An aspartate on a loop near the start of the target chain, with a cysteine on one side and an arginine on the other, was the landmark of this site. It offered a binder a negative charge right beside a positive one. The target was a bacterial CENP-V/GFA domain-containing protein, and the binder was a nanobody. Every structure and effect described here was computed, with a prediction of the interface, rather than an assay, deciding each verdict.

The target sequence was: MLRGACLCDRVSVEVAGPIEHQPEACHCKMCRKQSGHVLAAVNVRRDALAVGGEQHVRWYRSSDKVERGFCSACGSTLFWKPTIEGYEFTAVAMGLFDGPTGLHLSKHTFVGEKGDYYEITDGLPQSDSY

The nanobody began as: QVQLVESGGGLVQPGGSLRLSCAASGIIGDIRTAGWYRQAPGKQRELVARSFRYGPPDYADSVKGRFTISRDNDKSTVYLQMNSLKPEDTAVYYCNIRYIDVETGYMESSWGQGTQVTVSS

In silico complex, binder last:
């Protein structure tokens, strides 16, 4: 079980069961604006994600299809959540987890929108889309 | 391993006061949050008060203005001052902490055994 929290600890996350996906780094402009840099997040099943302190989660609708969650008290980036009916996953920001995760970054997405201030040097797969 | 011991519960008349204490012992890492929960017979456990490293605590609406959570970091102890007690406050009160386990590096949560608070005339 993975456990984490926002910077101020008001919002907690717990992920039960096996995590089916490895984290991915998104370089798109929206993710960079949301997180202050690249957003590394892992898709987890919504029924395996328990959120404590939900009253401190604020959602911003960044497009017709996506909401982005953050802590209203400390601003920590928490979630990327598609609003498409029947979608079963929510992306949880990797920086929330407080201990070893056993997960490994698997790829970079939307690299055509990456910032000019850094290079990707880890040799992982890169994509101009998802 | 963190062990929590609650104390300070008991029988009190309506309008009375009690102070609950929760002492944390064992290999104590950084305590991130500490709180008090309560459970009345036949009901689900509910949050009463939760303190954070910074900023104001969370309180259940039913206890705001009557209960105050506080911490003594030097003693690794969490307190709940309960004033103006009502029969509706009757429950078993549990202490909870979230902390980083120094051996594993994981966020862990520990619960106390509970202390009974009974408010009756």
């Amino acid at each position: 079980m993975l456990r984490g929290a926002c910077l101020c600890d008001r919002v907690s996350v717990e992920v039960a069961g096996p995590i089916e996906h490895q984290p991915e780094a998104c370089h798109c402009k929206m993710c960079r604006k949301q997180s202050g840099h690249v957003l590394a997040a892992v898709n987890v099943r919504r029924d395996a994600l328990a959120v404590g302190g939900e009253q401190h989660v604020r959602w911003y609708r960044s497009s017709d299809k996506v909401e982005r969650g953050f802590c209203s008290a400390c601003g920590s980036t928490l979630f990327w959540k598609p609003t498409i009916e029947g979608y079963e996953f929510t992306a949880v920001a990797m920086g929330l987890f407080d201990g070893p995760t056993g997960l490994h970054l698997s790829k970079h997405t939307f690299v055509g929108e990456k910032g000019d201030y850094y290079e990707i040097t880890d040799g992982l797969p890169q994509s101009d889309s998802y | 391993q963190v062990q929590l011991v609650e104390s300070g519960g008991g029988l009190v008349q309506p309008g009375g006061s009690l102070r609950l204490s929760c002492a944390a012992s064992g290999i104590i890492g950084d305590i991130r949050t500490a709180g008090w929960y309560r459970q009345a017979p036949g009901k689900q456990r509910e949050l009463v008060a939760r303190s954070f490293r910074y900023g104001p605590p969370d309180y259940a609406d039913s206890v705001k203005g009557r209960f105050t959570i506080s911490r003594d970091n030097d003693k690794s102890t969490v307190y709940l001052q309960m004033n103006s007690l009502k029969p509706e406050d009757t429950a078993v009160y549990y202490c909870n902490i979230r902390y980083i386990d120094v051996e594993t590096g994981y966020m862990e949560s520990s619960w106390g055994q509970g202390t009974q608070v009974t408010v009756s005339s």

Numbering ran sequentially along each chain, with no antibody scheme. That aspartate was the target's D9, and its neighbor was R10. In the starting model, the binder's R32 in CDR1 formed salt bridges with target D9 and D98. CDR2 gathered around target D9 and R10 and reached H56, while CDR3 lay along the target loop from D98 to P100 and also met R3. Each mutant was made from the best design so far, the incumbent, and compared with it.

We begin in CDR2, with F to Q at position 52. Computed binding went down sharply. The phenylalanine had rested against target D9 and R10, whereas the glutamine mutant could not be placed reliably on the target. An aromatic ring offers a broad face to an arginine side chain, and a flexible, polar amide was probably a poor substitute.

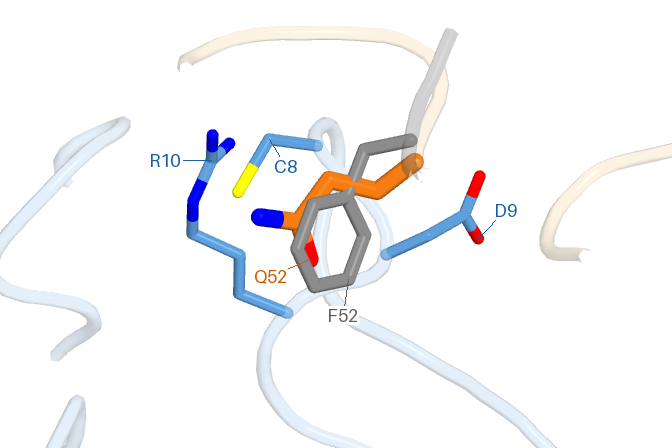
F to Q at position 52, laid onto the earlier design's pose beside target C8, D9 and R10, with the old side chain gray, the new one orange and target residues blue. Dashes in these pictures mark polar contacts in a single prediction; the text goes by what most predictions agree on, which may be fewer bonds.

With F to I at position 52, the modelled interaction got weaker. Isoleucine still leaned on target R10 but no longer on D9. The binder's D58 gained a salt bridge with R10, while its Y54 lost a backbone hydrogen bond to that residue. A branched hydrocarbon seemed to do only part of the ring's job, so phenylalanine stayed.

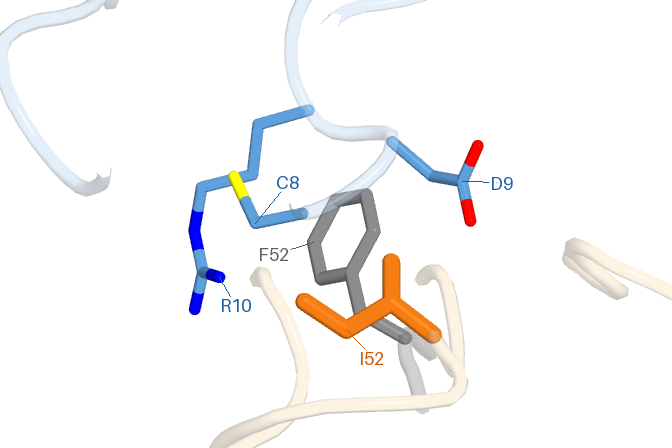
F to I at position 52, with target C8, D9 and R10.

G to W at position 55, also in CDR2, scored below the incumbent. The glycine had only grazed target R10, and with tryptophan the complex became uncertain. Glycine takes little room and permits unusual backbone angles, and either property may have mattered.

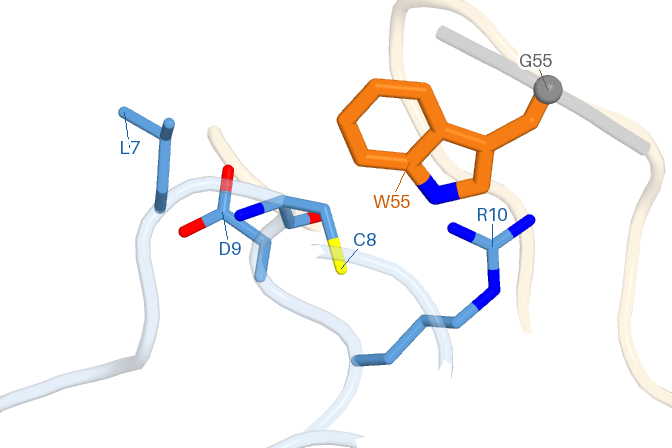
G to W at position 55, with target L7, C8, D9 and R10.

The next mutant combined D to N at position 58 with Y to A at position 106, and computed binding fell a long way. In CDR2, D58 had hydrogen-bonded to target H56 and rested against it. In CDR3, Y106 had covered target G99 and P100, a natural pairing of aromatic ring and proline. No dependable arrangement emerged without that charge and that ring, and the blame could not be divided between the substitutions.

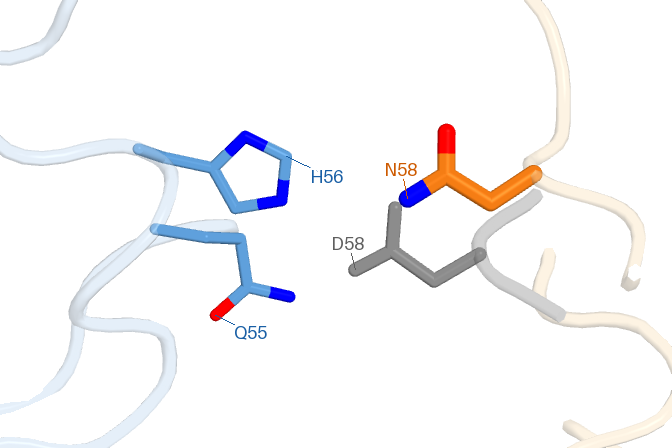
D to N at position 58, with target Q55 and H56.

R to P at position 50 made the modelled interaction much weaker. This CDR2 arginine had donated a hydrogen bond to the backbone of target R10, and the mutant had no convincing placement. Proline cannot supply that bond, and it may also have distorted the binder's strand.

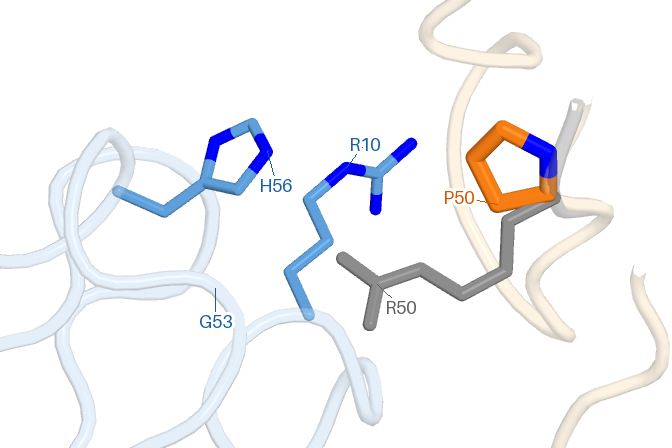
R to P at position 50, laid onto the earlier design's pose, with target R10, G53 and H56.

In CDR3, R to A at position 98 scored far below the incumbent. The binder's arginine had merely brushed target G4, A5 and S12, yet the alanine mutant lacked a trustworthy docking. Such light contacts did not explain the loss. The positive charge may have helped near an acidic patch of the target, or the side chain may have supported CDR3.

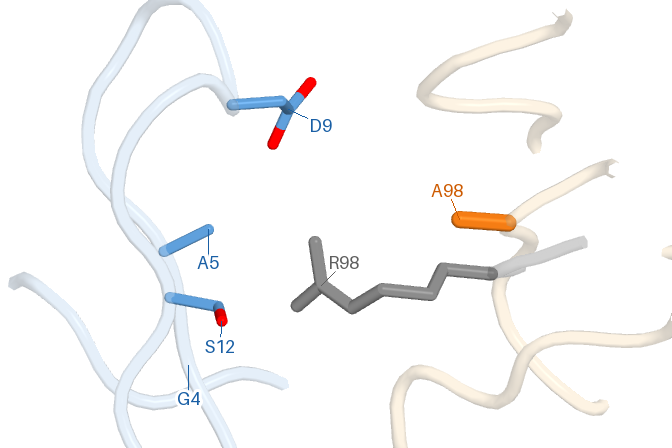
R to A at binder position 98, with target G4, A5, D9 and S12.

Computed binding dropped steeply with F to H at position 52. The fit against target D9 and R10 gave way to an uncertain complex. Histidine is aromatic, but smaller and more polar than phenylalanine. Taken with glutamine and isoleucine, it suggested that nonpolar character mattered here and that a broad ring supplied it best.

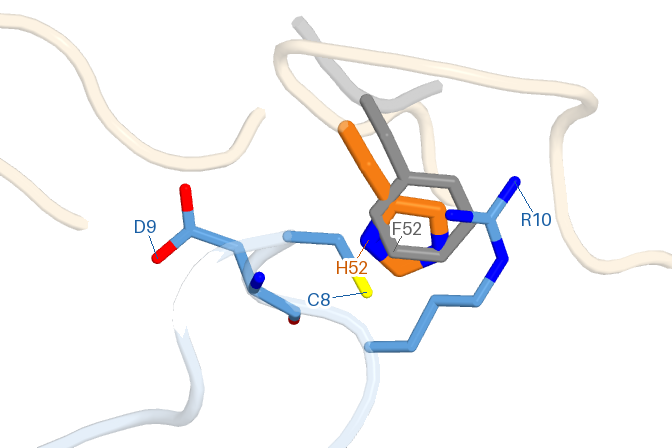
F to H at position 52, with target C8, D9 and R10.

R to Y at position 50 also left the modelled interaction far weaker. Where arginine had reached the backbone of target R10, tyrosine yielded no reliable geometry. Tyrosine suits a strand well, so backbone strain could hardly explain both substitutions here. The arginine's reach or charge was the likelier common factor.

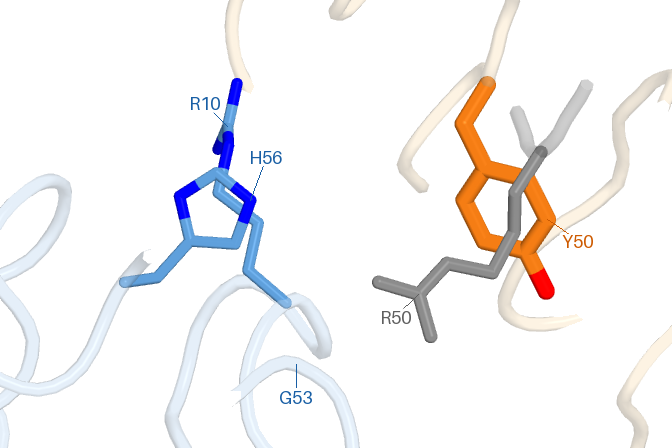
R to Y at position 50, with target R10, G53 and H56.

G to S at position 105, in CDR3, scored about level with the incumbent. The glycine had shared a backbone-to-backbone hydrogen bond with target G99, while serine only skimmed D98, G99 and P100. That bond was apparently dispensable. Serine was not adopted, and the starting design remained the incumbent.

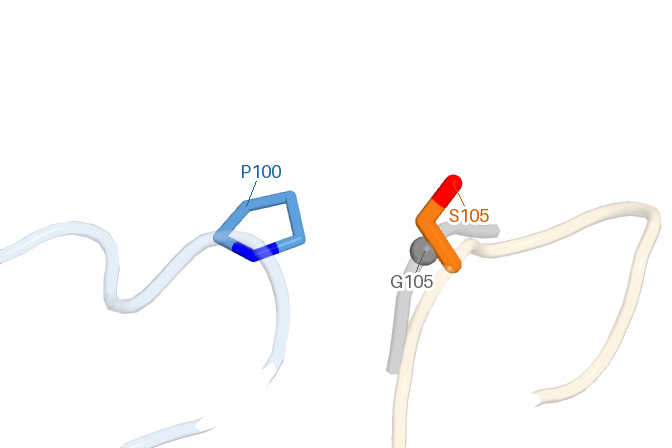
G to S at position 105, with target P100.

Then came Y to E at position 54, in CDR2, and computed binding went up. Glutamate kept the backbone hydrogen bond to target R10 that tyrosine had made, but the nanobody shifted on the target. Binder R32 gave up its packing and salt bridge with D9 and hydrogen-bonded to the backbone of L7. Binder T33 gained a hydrogen bond to D9, binder R98 settled against D9, and binder I100 left target D98.

The glutamate side chain had no evident partner, so the gain plausibly came from this rearrangement. The mutant became the incumbent.

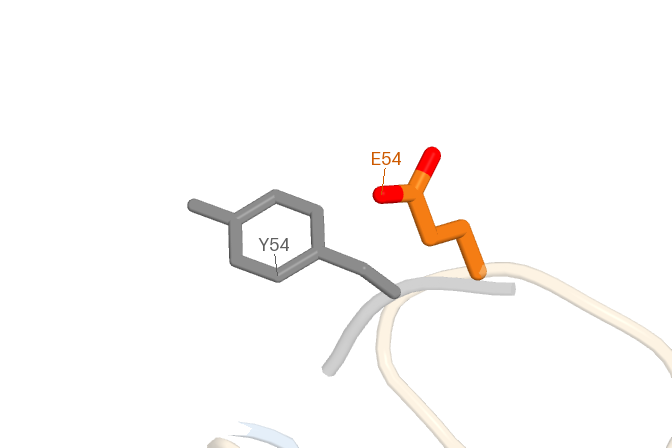
Y to E at position 54, with no target residue near enough to be drawn.

On this new background, R to P at position 50 again scored far lower. The arginine had by now moved its hydrogen bond to the backbone of target D9, and proline once more left the complex unresolved. The shift had apparently made this position no more tolerant of proline.

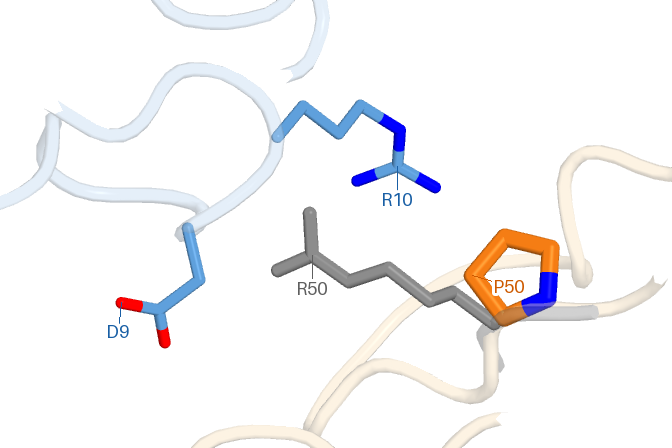
R to P at position 50, with target D9 and R10.

The modelled interaction got stronger with T to S at position 33, in CDR1. Serine, like threonine, hydrogen-bonded to target D9 and sat against it, and the neighboring binder R32 regained its packing on D9. Shedding a methyl group while keeping the hydroxyl may have let the loop fit more closely. S33 joined E54 in the incumbent.

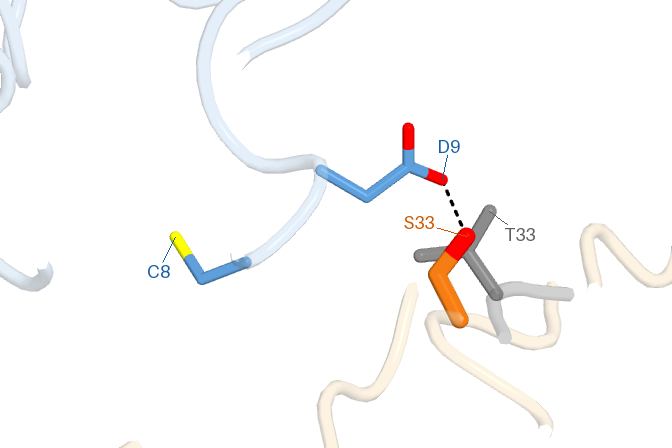
T to S at position 33, with target C8 and D9.

E to A at position 103 left computed binding essentially unchanged. Neither side chain at this CDR3 position made lasting contact with the target, which fitted the result. The incumbent kept its glutamate.

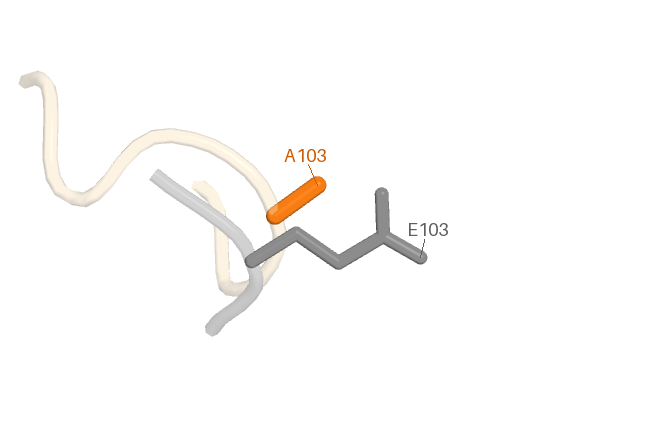
E to A at position 103, with no target residue near enough to be drawn.

A CDR1 mutant paired D to E at position 30 with R to N at position 32, and it scored above the incumbent. Position 30 had no consistent target contact before or after. At position 32, asparagine preserved the hydrogen bond to the backbone of target L7 and the packing on D9, and added a hydrogen bond to D9. Meanwhile, binder R50 lost its bond to the D9 backbone.

A short amide is well suited to bonding with both a backbone and a nearby carboxylate. That made N32 the more obvious explanation, but neither substitution was tested alone. Both were carried forward.

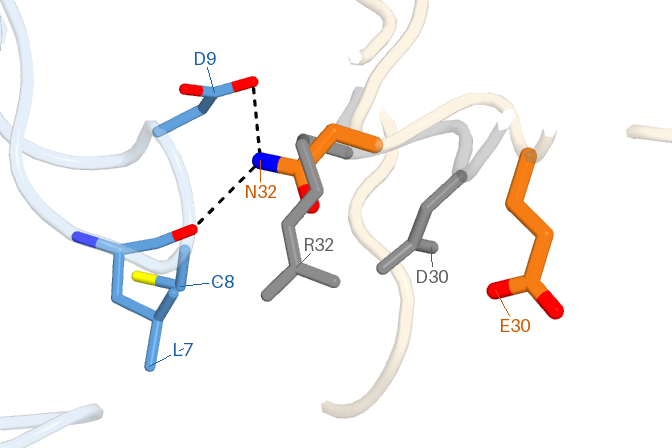
R to N at position 32 and D to E at position 30, with target L7, C8 and D9.

With G to K at position 55, computed binding went down heavily. Glycine's faint touch on target R10 was replaced by a complex with no dependable placement. As with tryptophan, crowding or lost backbone freedom was a plausible cause, and a positive charge near R10 may have added to the cost. Glycine stayed.

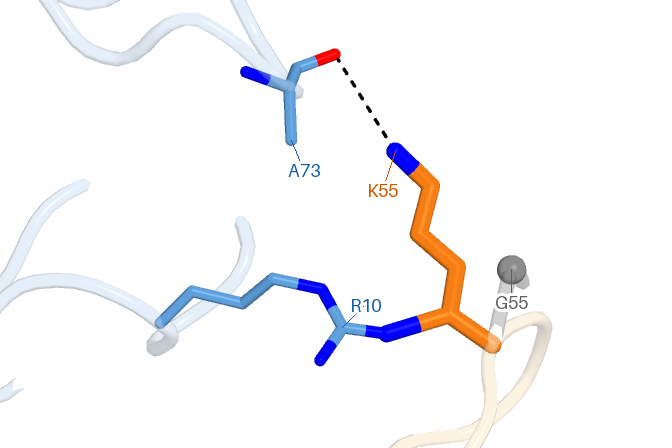
G to K at position 55, with target R10 and A73.

The best design overall therefore carried E30, N32, S33 and E54. Its predicted interaction was far stronger than that of the starting nanobody, and its interface was modelled with confidence.

Its sequence was: QVQLVESGGGLVQPGGSLRLSCAASGIIGEINSAGWYRQAPGKQRELVARSFREGPPDYADSVKGRFTISRDNDKSTVYLQMNSLKPEDTAVYYCNIRYIDVETGYMESSWGQGTQVTVSS

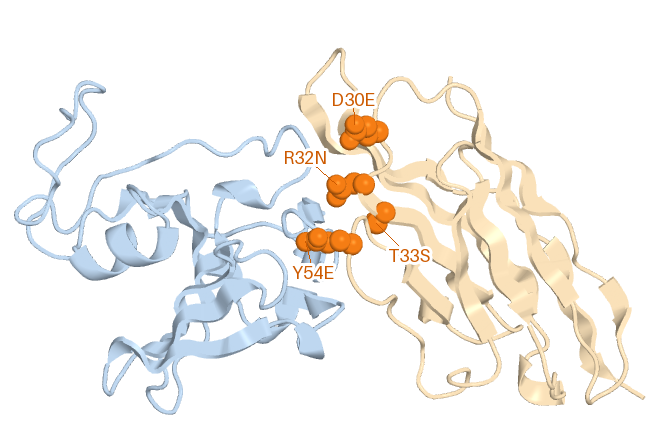
The whole final complex, with the target pale blue, the binder pale orange and the side chains that differ from the start as orange spheres.

So what did this target want from a binder? The predictions favored surrounding target D9 with compact hydrogen-bonding side chains, the binder's N32 and S33, along with R98, which in the final model formed salt bridges with target D9 and D98. They favored a broad nonpolar ring at position 52 against D9 and R10, and glutamate over tyrosine at position 54, whose backbone held R10.

Around that center, the favored design kept binder D58 on target H56, Y106 over G99 and P100, and M107 against target D98, with a hydrogen bond between their backbones. These were supported more by the modelled contacts than by individual tests. Positions 103 and 105 tolerated the small side chains tried.

The predictions argued against polar or smaller replacements for binder F52, large side chains at G55, trimming R98 to alanine, and changing D58 and Y106 together. They also disfavored proline or tyrosine at position 50, although R50 was not among the main contacts in the final model and was never retested there.